Biochemist: The target is a bacterial PhoD-like phosphatase N-terminal domain-containing protein, possibly just one domain of it: MTMFDLKRRRLVQAEGAGFLLPGLAPAVIASVKDRPQLTDGVQSGDLMGDRAMVWSRCDRPARMVVEWDTRSMFTNPRRLVSQLADAGSDFTARVELSGLPVDQAIFYRVQFEDAQTGVSSEPWLGHLRSEPS

The starting design is an 89-residue minibinder: MIKEPSGSLKVQAYKDENGKLFSAYIYGEFSEEQKKNKELRKIFIEVLKIIYDYLKKNPNSKKPFYFNGGNDKITLEKVEEKIKEIESV

Predicted complex (target, then binder):
Amino acid sequence: MTMFDLKRRRLVQAEGAGFLLPGLAPAVIASVKDRPQLTDGVQSGDLMGDRAMVWSRCDRPARMVVEWDTRSMFTNPRRLVSQLADAGSDFTARVELSGLPVDQAIFYRVQFEDAQTGVSSEPWLGHLRSEPS
Amino acid sequence: MIKEPSGSLKVQAYKDENGKLFSAYIYGEFSEEQKKNKELRKIFIEVLKIIYDYLKKNPNSKKPFYFNGGNDKITLEKVEEKIKEIESV
Repeated sequence: MTMFDLKRRRLVQAEGAGFLLPGLAPAVIASVKDRPQLTDGVQSGDLMGDRAMVWSRCDRPARMVVEWDTRSMFTNPRRLVSQLADAGSDFTARVELSGLPVDQAIFYRVQFEDAQTGVSSEPWLGHLRSEPS
Repeated sequence: MIKEPSGSLKVQAYKDENGKLFSAYIYGEFSEEQKKNKELRKIFIEVLKIIYDYLKKNPNSKKPFYFNGGNDKITLEKVEEKIKEIESV
């Protein structure tokens, strides 16, 4: 895969405009050193009703992408994207999961996407248990 | 917040400092919108072939090659099946 191939994918969708939206690049080839790194793992909690919080920290300006599912294989994931994590937030990000079904395991996958390049971190897998009704 | 379709196919491949494939992740499934895009299908096949060639040359690799981010190891056979799936559209 080359950068020209990625540009052609975008061009087919936008006919020569070449606009790359964050988190919409379906294929990426990049260097490991260009991946954002999670500096403090991922924390989850603050469960209240059908809601929970997912928090993490990155080593560079990036957006946190969280996908969650009731199945560990993510067969029907819900996806959320944080506001930009940058120096203003000490590179921290959080998202609120909502609409969690009651009293079961909720699996989630966290990646940061570099704000400039769209390169994604290695996925971090976690889980939490939603509240009883 | 920027929305993107959940569950659609995504292929990520990362190289180490020597240009050798270090990790790869395949998420989701080929969506109906993606199936209509011939150039995207070519891009997917090209990236998948890079992963295939690596696994063929390195059958005992312990590097993190996973479907869905960690629970289902990407194997040579499964990559070939995915390529055939995309080619058959």

Where do they meet?

Structural biologist: The binder's first strand pairs with the target's backbone from P26 to V32, through binder residues V11, A13 and K15. Its second helix covers the target's P26, A27 and I29, while its second strand reaches the target's R35, Q111 and P123. All the structures and outcomes here are computed predictions, and no affinity is measured.

Biochemist: Each variant is compared with the working design, the best so far, beginning with the starting sequence. What does S23K do?

Structural biologist: The binder's S23, on the second strand, hydrogen-bonds to the target's R35. With lysine, the variant is predicted to bind far worse. No reliable arrangement of the complex emerges, but a long, positive side chain beside an arginine plausibly brings both crowding and repulsion.

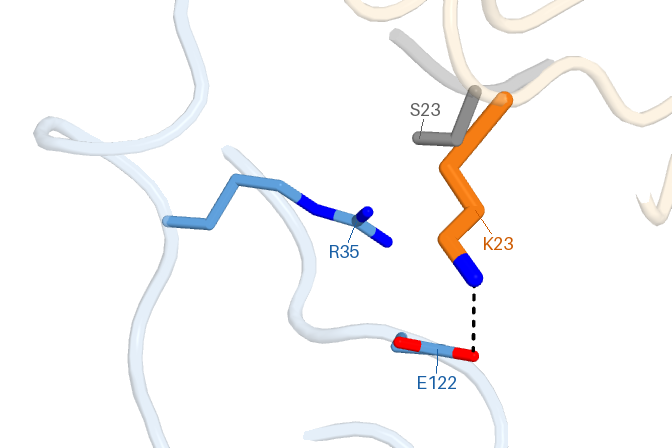
S23K near the target's R35 and E122, with the old side chain gray, the new one orange and target residues blue. Only one of the repeated predictions is pictured each time, with dashes for its possible hydrogen bonds; some don't hold up in repeat predictions, and the text doesn't count them.

Biochemist: And F22L, next door?

Structural biologist: The binder's F22 rests against the target's V32. This variant is predicted to bind worse. Leucine still reaches V32, though the binder settles differently. The broader aromatic ring may cover that valine more fully.

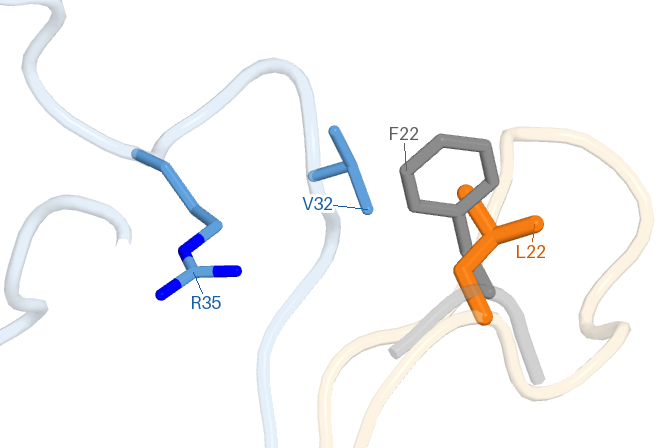
F22L with the target's V32 and R35.

Biochemist: What about N68L, in a binder loop?

Structural biologist: N68 lies against the target's M73 and hydrogen-bonds to its backbone, while its own backbone bonds to the target's R109. Predicted binding is about the same. Leucine gives up those contacts and leans on the target's P123, so nonpolar contact may offset the lost bonds. The working design keeps asparagine.

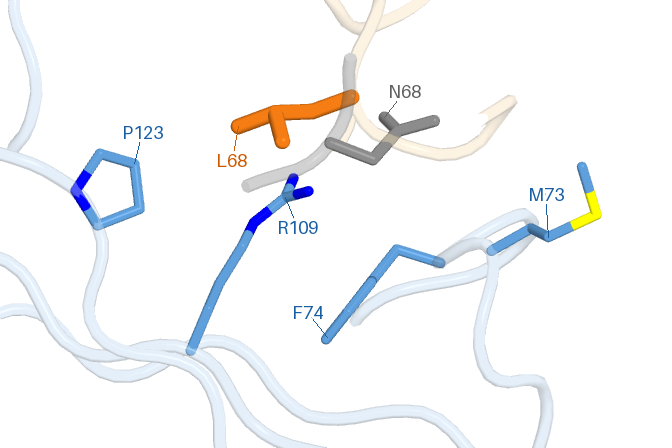
N68L among the target's M73, F74, R109 and P123.

Biochemist: How does Q34M fare?

Structural biologist: Q34, in the binder's first helix, only grazes the target's P26. The variant is predicted to bind far worse, with no trustworthy placement on the target. So faint a contact doesn't explain that; the glutamine may matter to the binder's own structure.

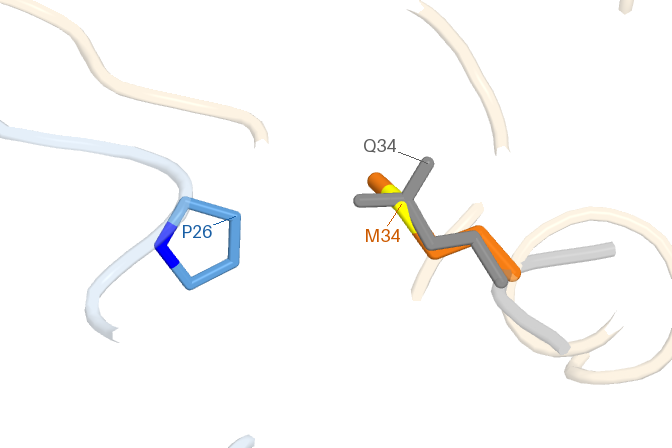
Q34M beside the target's P26, with the variant laid onto the earlier design's pose.

Biochemist: What happens with K10F?

Structural biologist: The binder's K10, on the first strand, lies against the target's P26, close to the like charge of its R79. Phenylalanine is predicted to bind worse. The ring touches the target's L24, A25, P26 and R79, and the binder moves. Despite the added contact and the relief of a possible repulsion, a rigid ring may fit here less well than a flexible, charged chain.

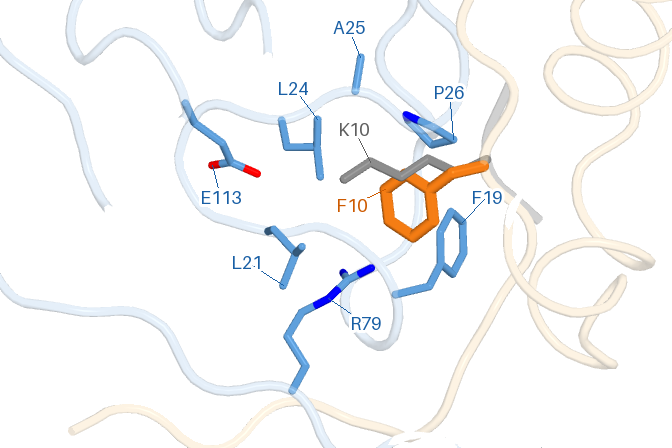
K10F with nearby target residues, including L24, A25, P26 and R79.

Biochemist: And D16S?

Structural biologist: D16 sits in the loop after the binder's first strand and just brushes the target's V32. The swap leaves predicted binding essentially unchanged, so it isn't kept. Serine brushes V32 too, and the binder repositions, trading some hydrogen bonds around the target's S120. The charge at position 16 seems to contribute little.

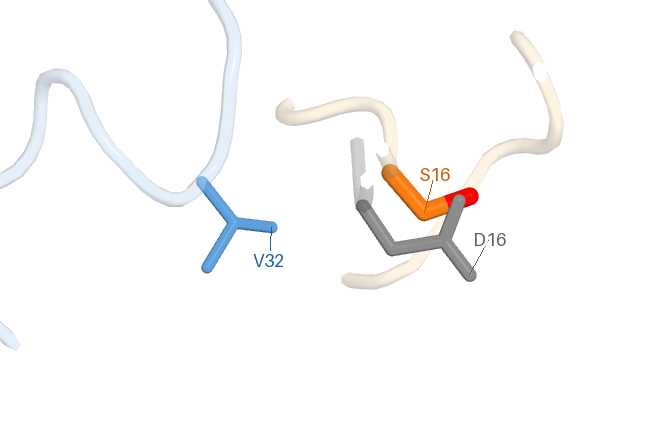
D16S next to the target's V32.

Biochemist: Then L40I, in the binder's second helix?

Structural biologist: L40 presses against the target's P26. Its isomer is predicted to bind worse. Isoleucine meets the target's L24 instead, the binder shifts, and its V11 loses the backbone hydrogen bond to P26. Branching nearer the backbone may change the fit enough to loosen that end of the strand pairing.

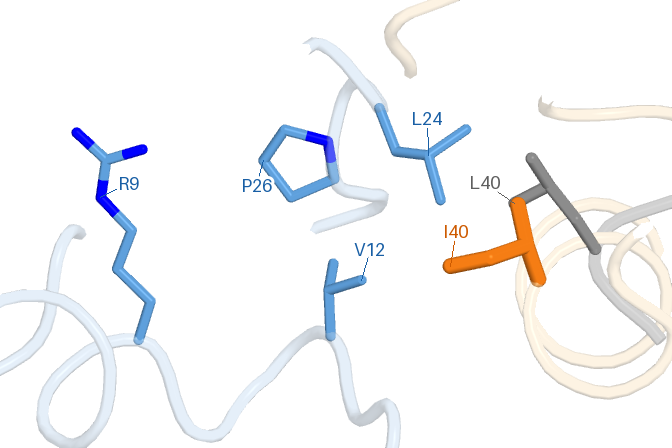
L40I with the target's R9, V12, L24 and P26.

Biochemist: What does L9S do?

Structural biologist: L9, just before the binder's first strand, has only marginal contact with the target's P26. With serine the design is predicted to bind far worse, and the complex has no dependable geometry. The target contacts don't account for this. Perhaps leucine supports the binder's own hydrophobic core.

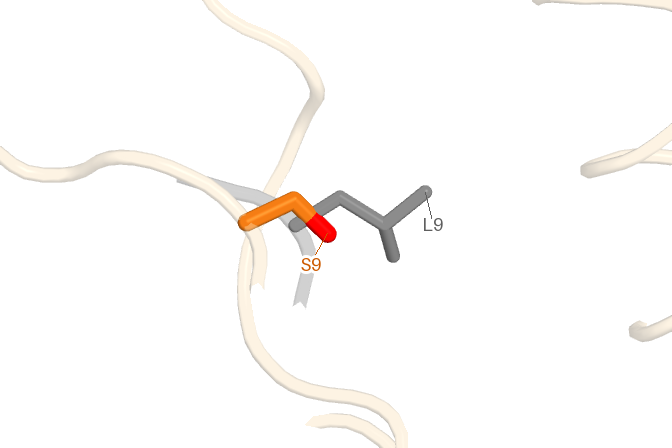
L9S, with no target residue close enough to be drawn.

Biochemist: How about G70V?

Structural biologist: The binder's G70 is a loop residue that skims the target's L125. This variant is predicted to bind worse, even though valine makes fuller contact with L125. Glycine allows backbone angles that valine resists, so the loop may pay more in strain than it gains in contact.

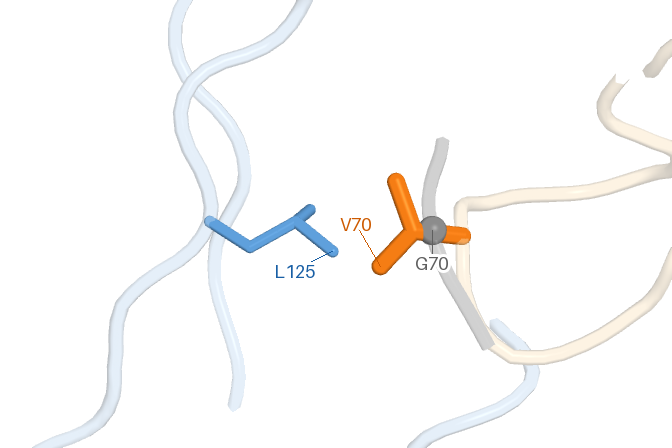
G70V beside the target's L125.

Biochemist: And E4Q, near the binder's N-terminus?

Structural biologist: E4 lies against the target's R79 and forms a salt bridge with it, but is also near the target's negative E113. Glutamine is predicted to bind about equally well, and isn't carried forward. It touches the target's L21 instead as the complex rearranges. The salt bridge looks dispensable, perhaps because repulsion from E113 offsets it.

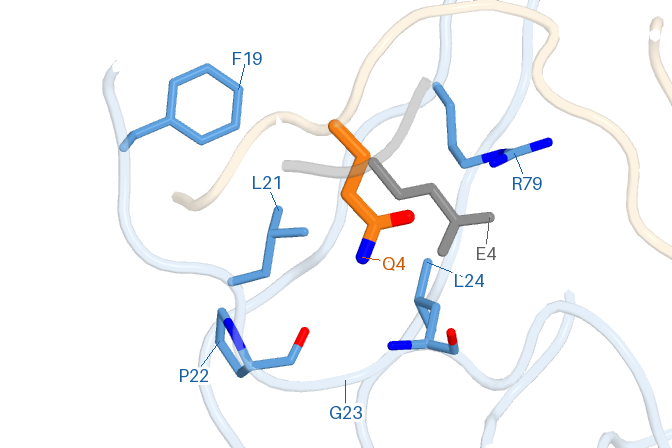
E4Q with nearby target residues, including L21, L24 and R79.

Biochemist: What comes of G69M?

Structural biologist: G69, in the same binder loop as G70, lightly touches the target's R109, P123 and L125. The design is predicted to bind worse with methionine. The new side chain lies against R109 and P123, but that contact apparently doesn't repay the cost of replacing glycine.

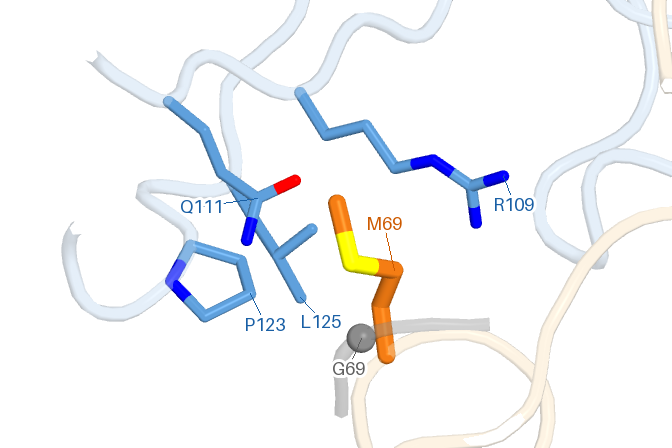
G69M among the target's R109, Q111, P123 and L125.

Biochemist: And G69S, at the same position?

Structural biologist: It starts from the same glycine and its light contacts, and it too is predicted to bind worse. Serine merely grazes the target's S72, M73, F74 and R109. The binder moves, and its N71 loses a hydrogen bond to the backbone of S72. Since large and small replacements both suffer, the loop probably needs glycine's backbone freedom.

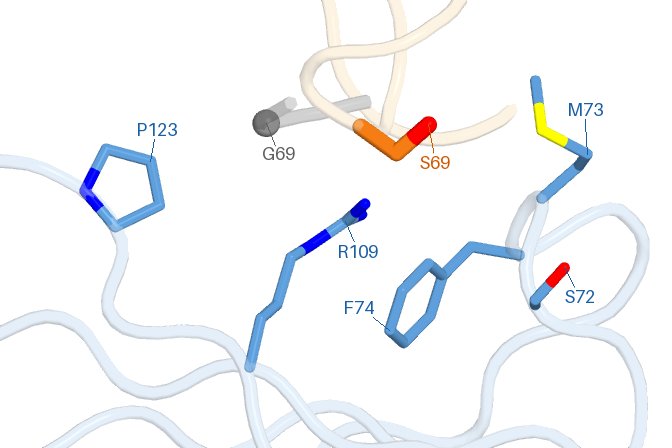
G69S with the target's S72, M73, F74, R109 and P123.

Biochemist: What about Y14D, on the binder's first strand?

Structural biologist: Y14 rests on the target's A30 and R35 and hydrogen-bonds to the backbone of its S120. This variant is predicted to bind better, and becomes the working design. Aspartate stays against R35 and forms a salt bridge with it. The binder also resettles, so that its K10 hydrogen-bonds to the backbone of the target's A25 and G118. Charge pairing is the likely benefit, possibly helped by that new fit.

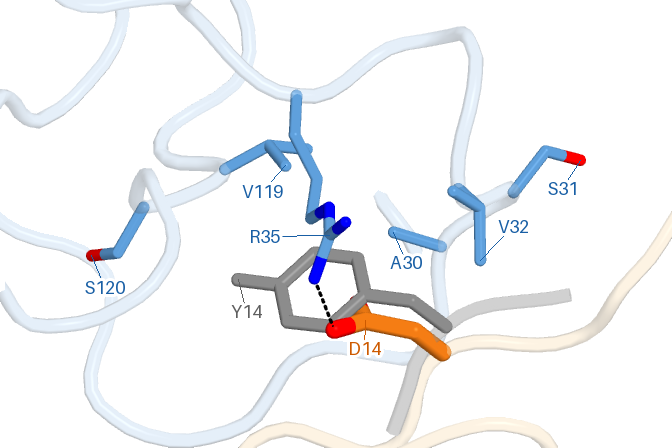
Y14D with nearby target residues, including A30, R35 and S120.

Biochemist: From there, what does D14F do?

Structural biologist: It replaces the binder aspartate that pairs with the target's R35, and is predicted to bind worse. Phenylalanine touches the target's A30, R35 and V119, but the salt bridge is gone, and the repositioned binder loses the bond from its K10 to the target's A25. With both tyrosine and phenylalanine behind aspartate, charge seems more useful here than aromatic surface.

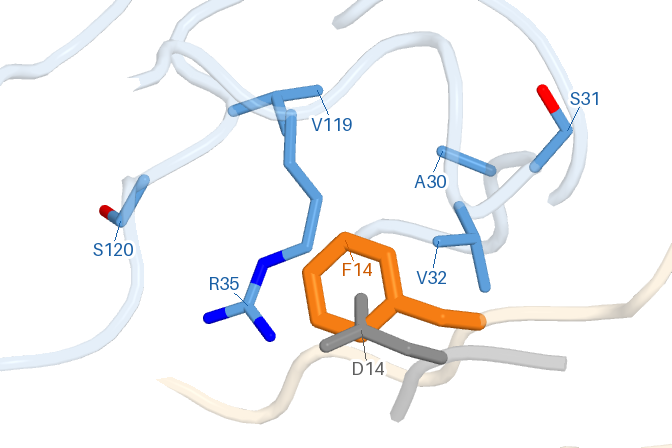
D14F with nearby target residues, including A30, R35 and V119.

Biochemist: How does V47Q turn out?

Structural biologist: V47, in the binder's second helix, sits against the target's I29. The variant is predicted to bind far worse, and no convincing complex forms in the model. A longer, polar side chain probably suits this hydrophobic contact poorly.

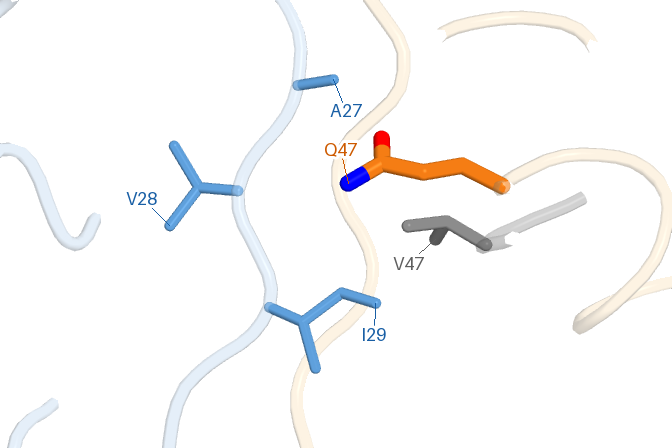
V47Q near the target's A27, V28 and I29.

Biochemist: And I43T, a turn earlier in that helix?

Structural biologist: The binder's I43 contacts the target's A27. With threonine the design is predicted to bind better, so the working design now carries both Y14D and I43T. Threonine keeps the contact, and the binder's V47 now reaches A27 too, while a few contacts with the target's N-terminal stretch disappear. The smaller side chain may let the helix sit more snugly.

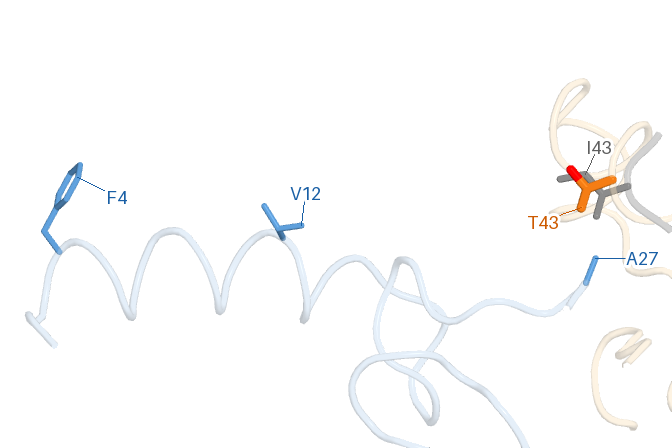
I43T with the target's F4, V12 and A27.

Biochemist: What does V47Q do with T43 in place?

Structural biologist: Here the binder's V47 touches both A27 and I29 of the target. Again the variant is predicted to bind far worse. Glutamine keeps both contacts and even hydrogen-bonds to the backbone of the target's V28, but the binder's I50 loses touch with I29. One hydrogen bond apparently can't pay for putting an amide into a nonpolar patch.

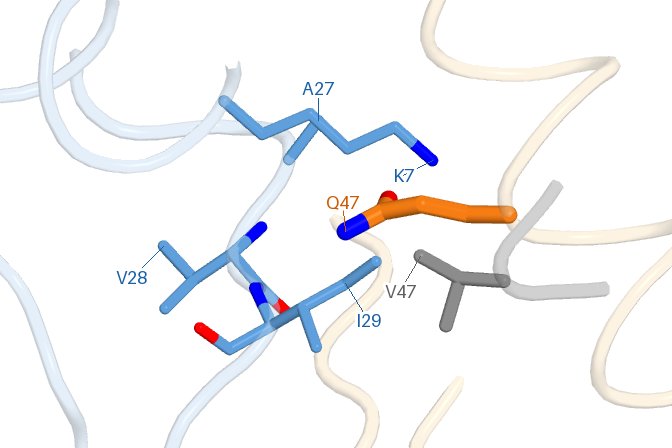
V47Q with the target's K7, A27, V28 and I29.

Biochemist: And D14F on this working design?

Structural biologist: The binder's D14 still forms its salt bridge with the target's R35. This time phenylalanine is predicted to bind far worse. It spreads over the target's A30, V32, R35 and V119, but the salt bridge goes, as does a hydrogen bond from the binder's Y25 to R35. That again suggests this arginine favors polar partners.

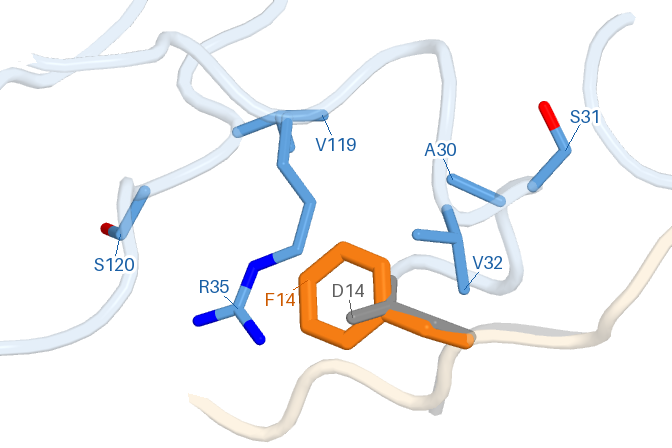
D14F with target residues including A30, V32, R35 and V119, and the old binder laid onto the new pose.

Biochemist: Which design is best overall?

Structural biologist: The one with Y14D and I43T, which is predicted to bind far better than the start, with a confidently modelled interface: MIKEPSGSLKVQADKDENGKLFSAYIYGEFSEEQKKNKELRKTFIEVLKIIYDYLKKNPNSKKPFYFNGGNDKITLEKVEEKIKEIESV

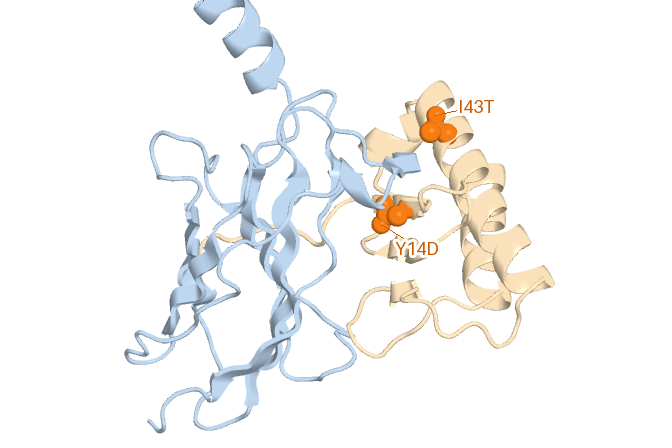
The whole final complex, with the target pale blue, the binder pale orange and the side chains that differ from the start as orange spheres.

Biochemist: So what does this target want from a binder?

Structural biologist: The predictions favor a strand that pairs with the target's P26 to V32, here through the backbone of binder residues 11, 13 and 15. Around the target's R35, they favor aspartate at binder position 14, with S23 and Y25 supplying hydrogen bonds. The binder's K10 reaches the target's E113, and its F22 covers the target's V32. Over the target's P26, A27 and I29, they favor a close-fitting, mostly nonpolar helix face: L40, the small T43, F44, V47 and I50.

On the binder, the predictions argue against lysine at 23, aromatic rings at 10 and 14, leucine at 22, isoleucine at 40 and glutamine at 47. They also favor keeping G69, G70, L9 and Q34, although these make little contact with the target. Positions 4, 16 and 68 each tolerate the one swap tried.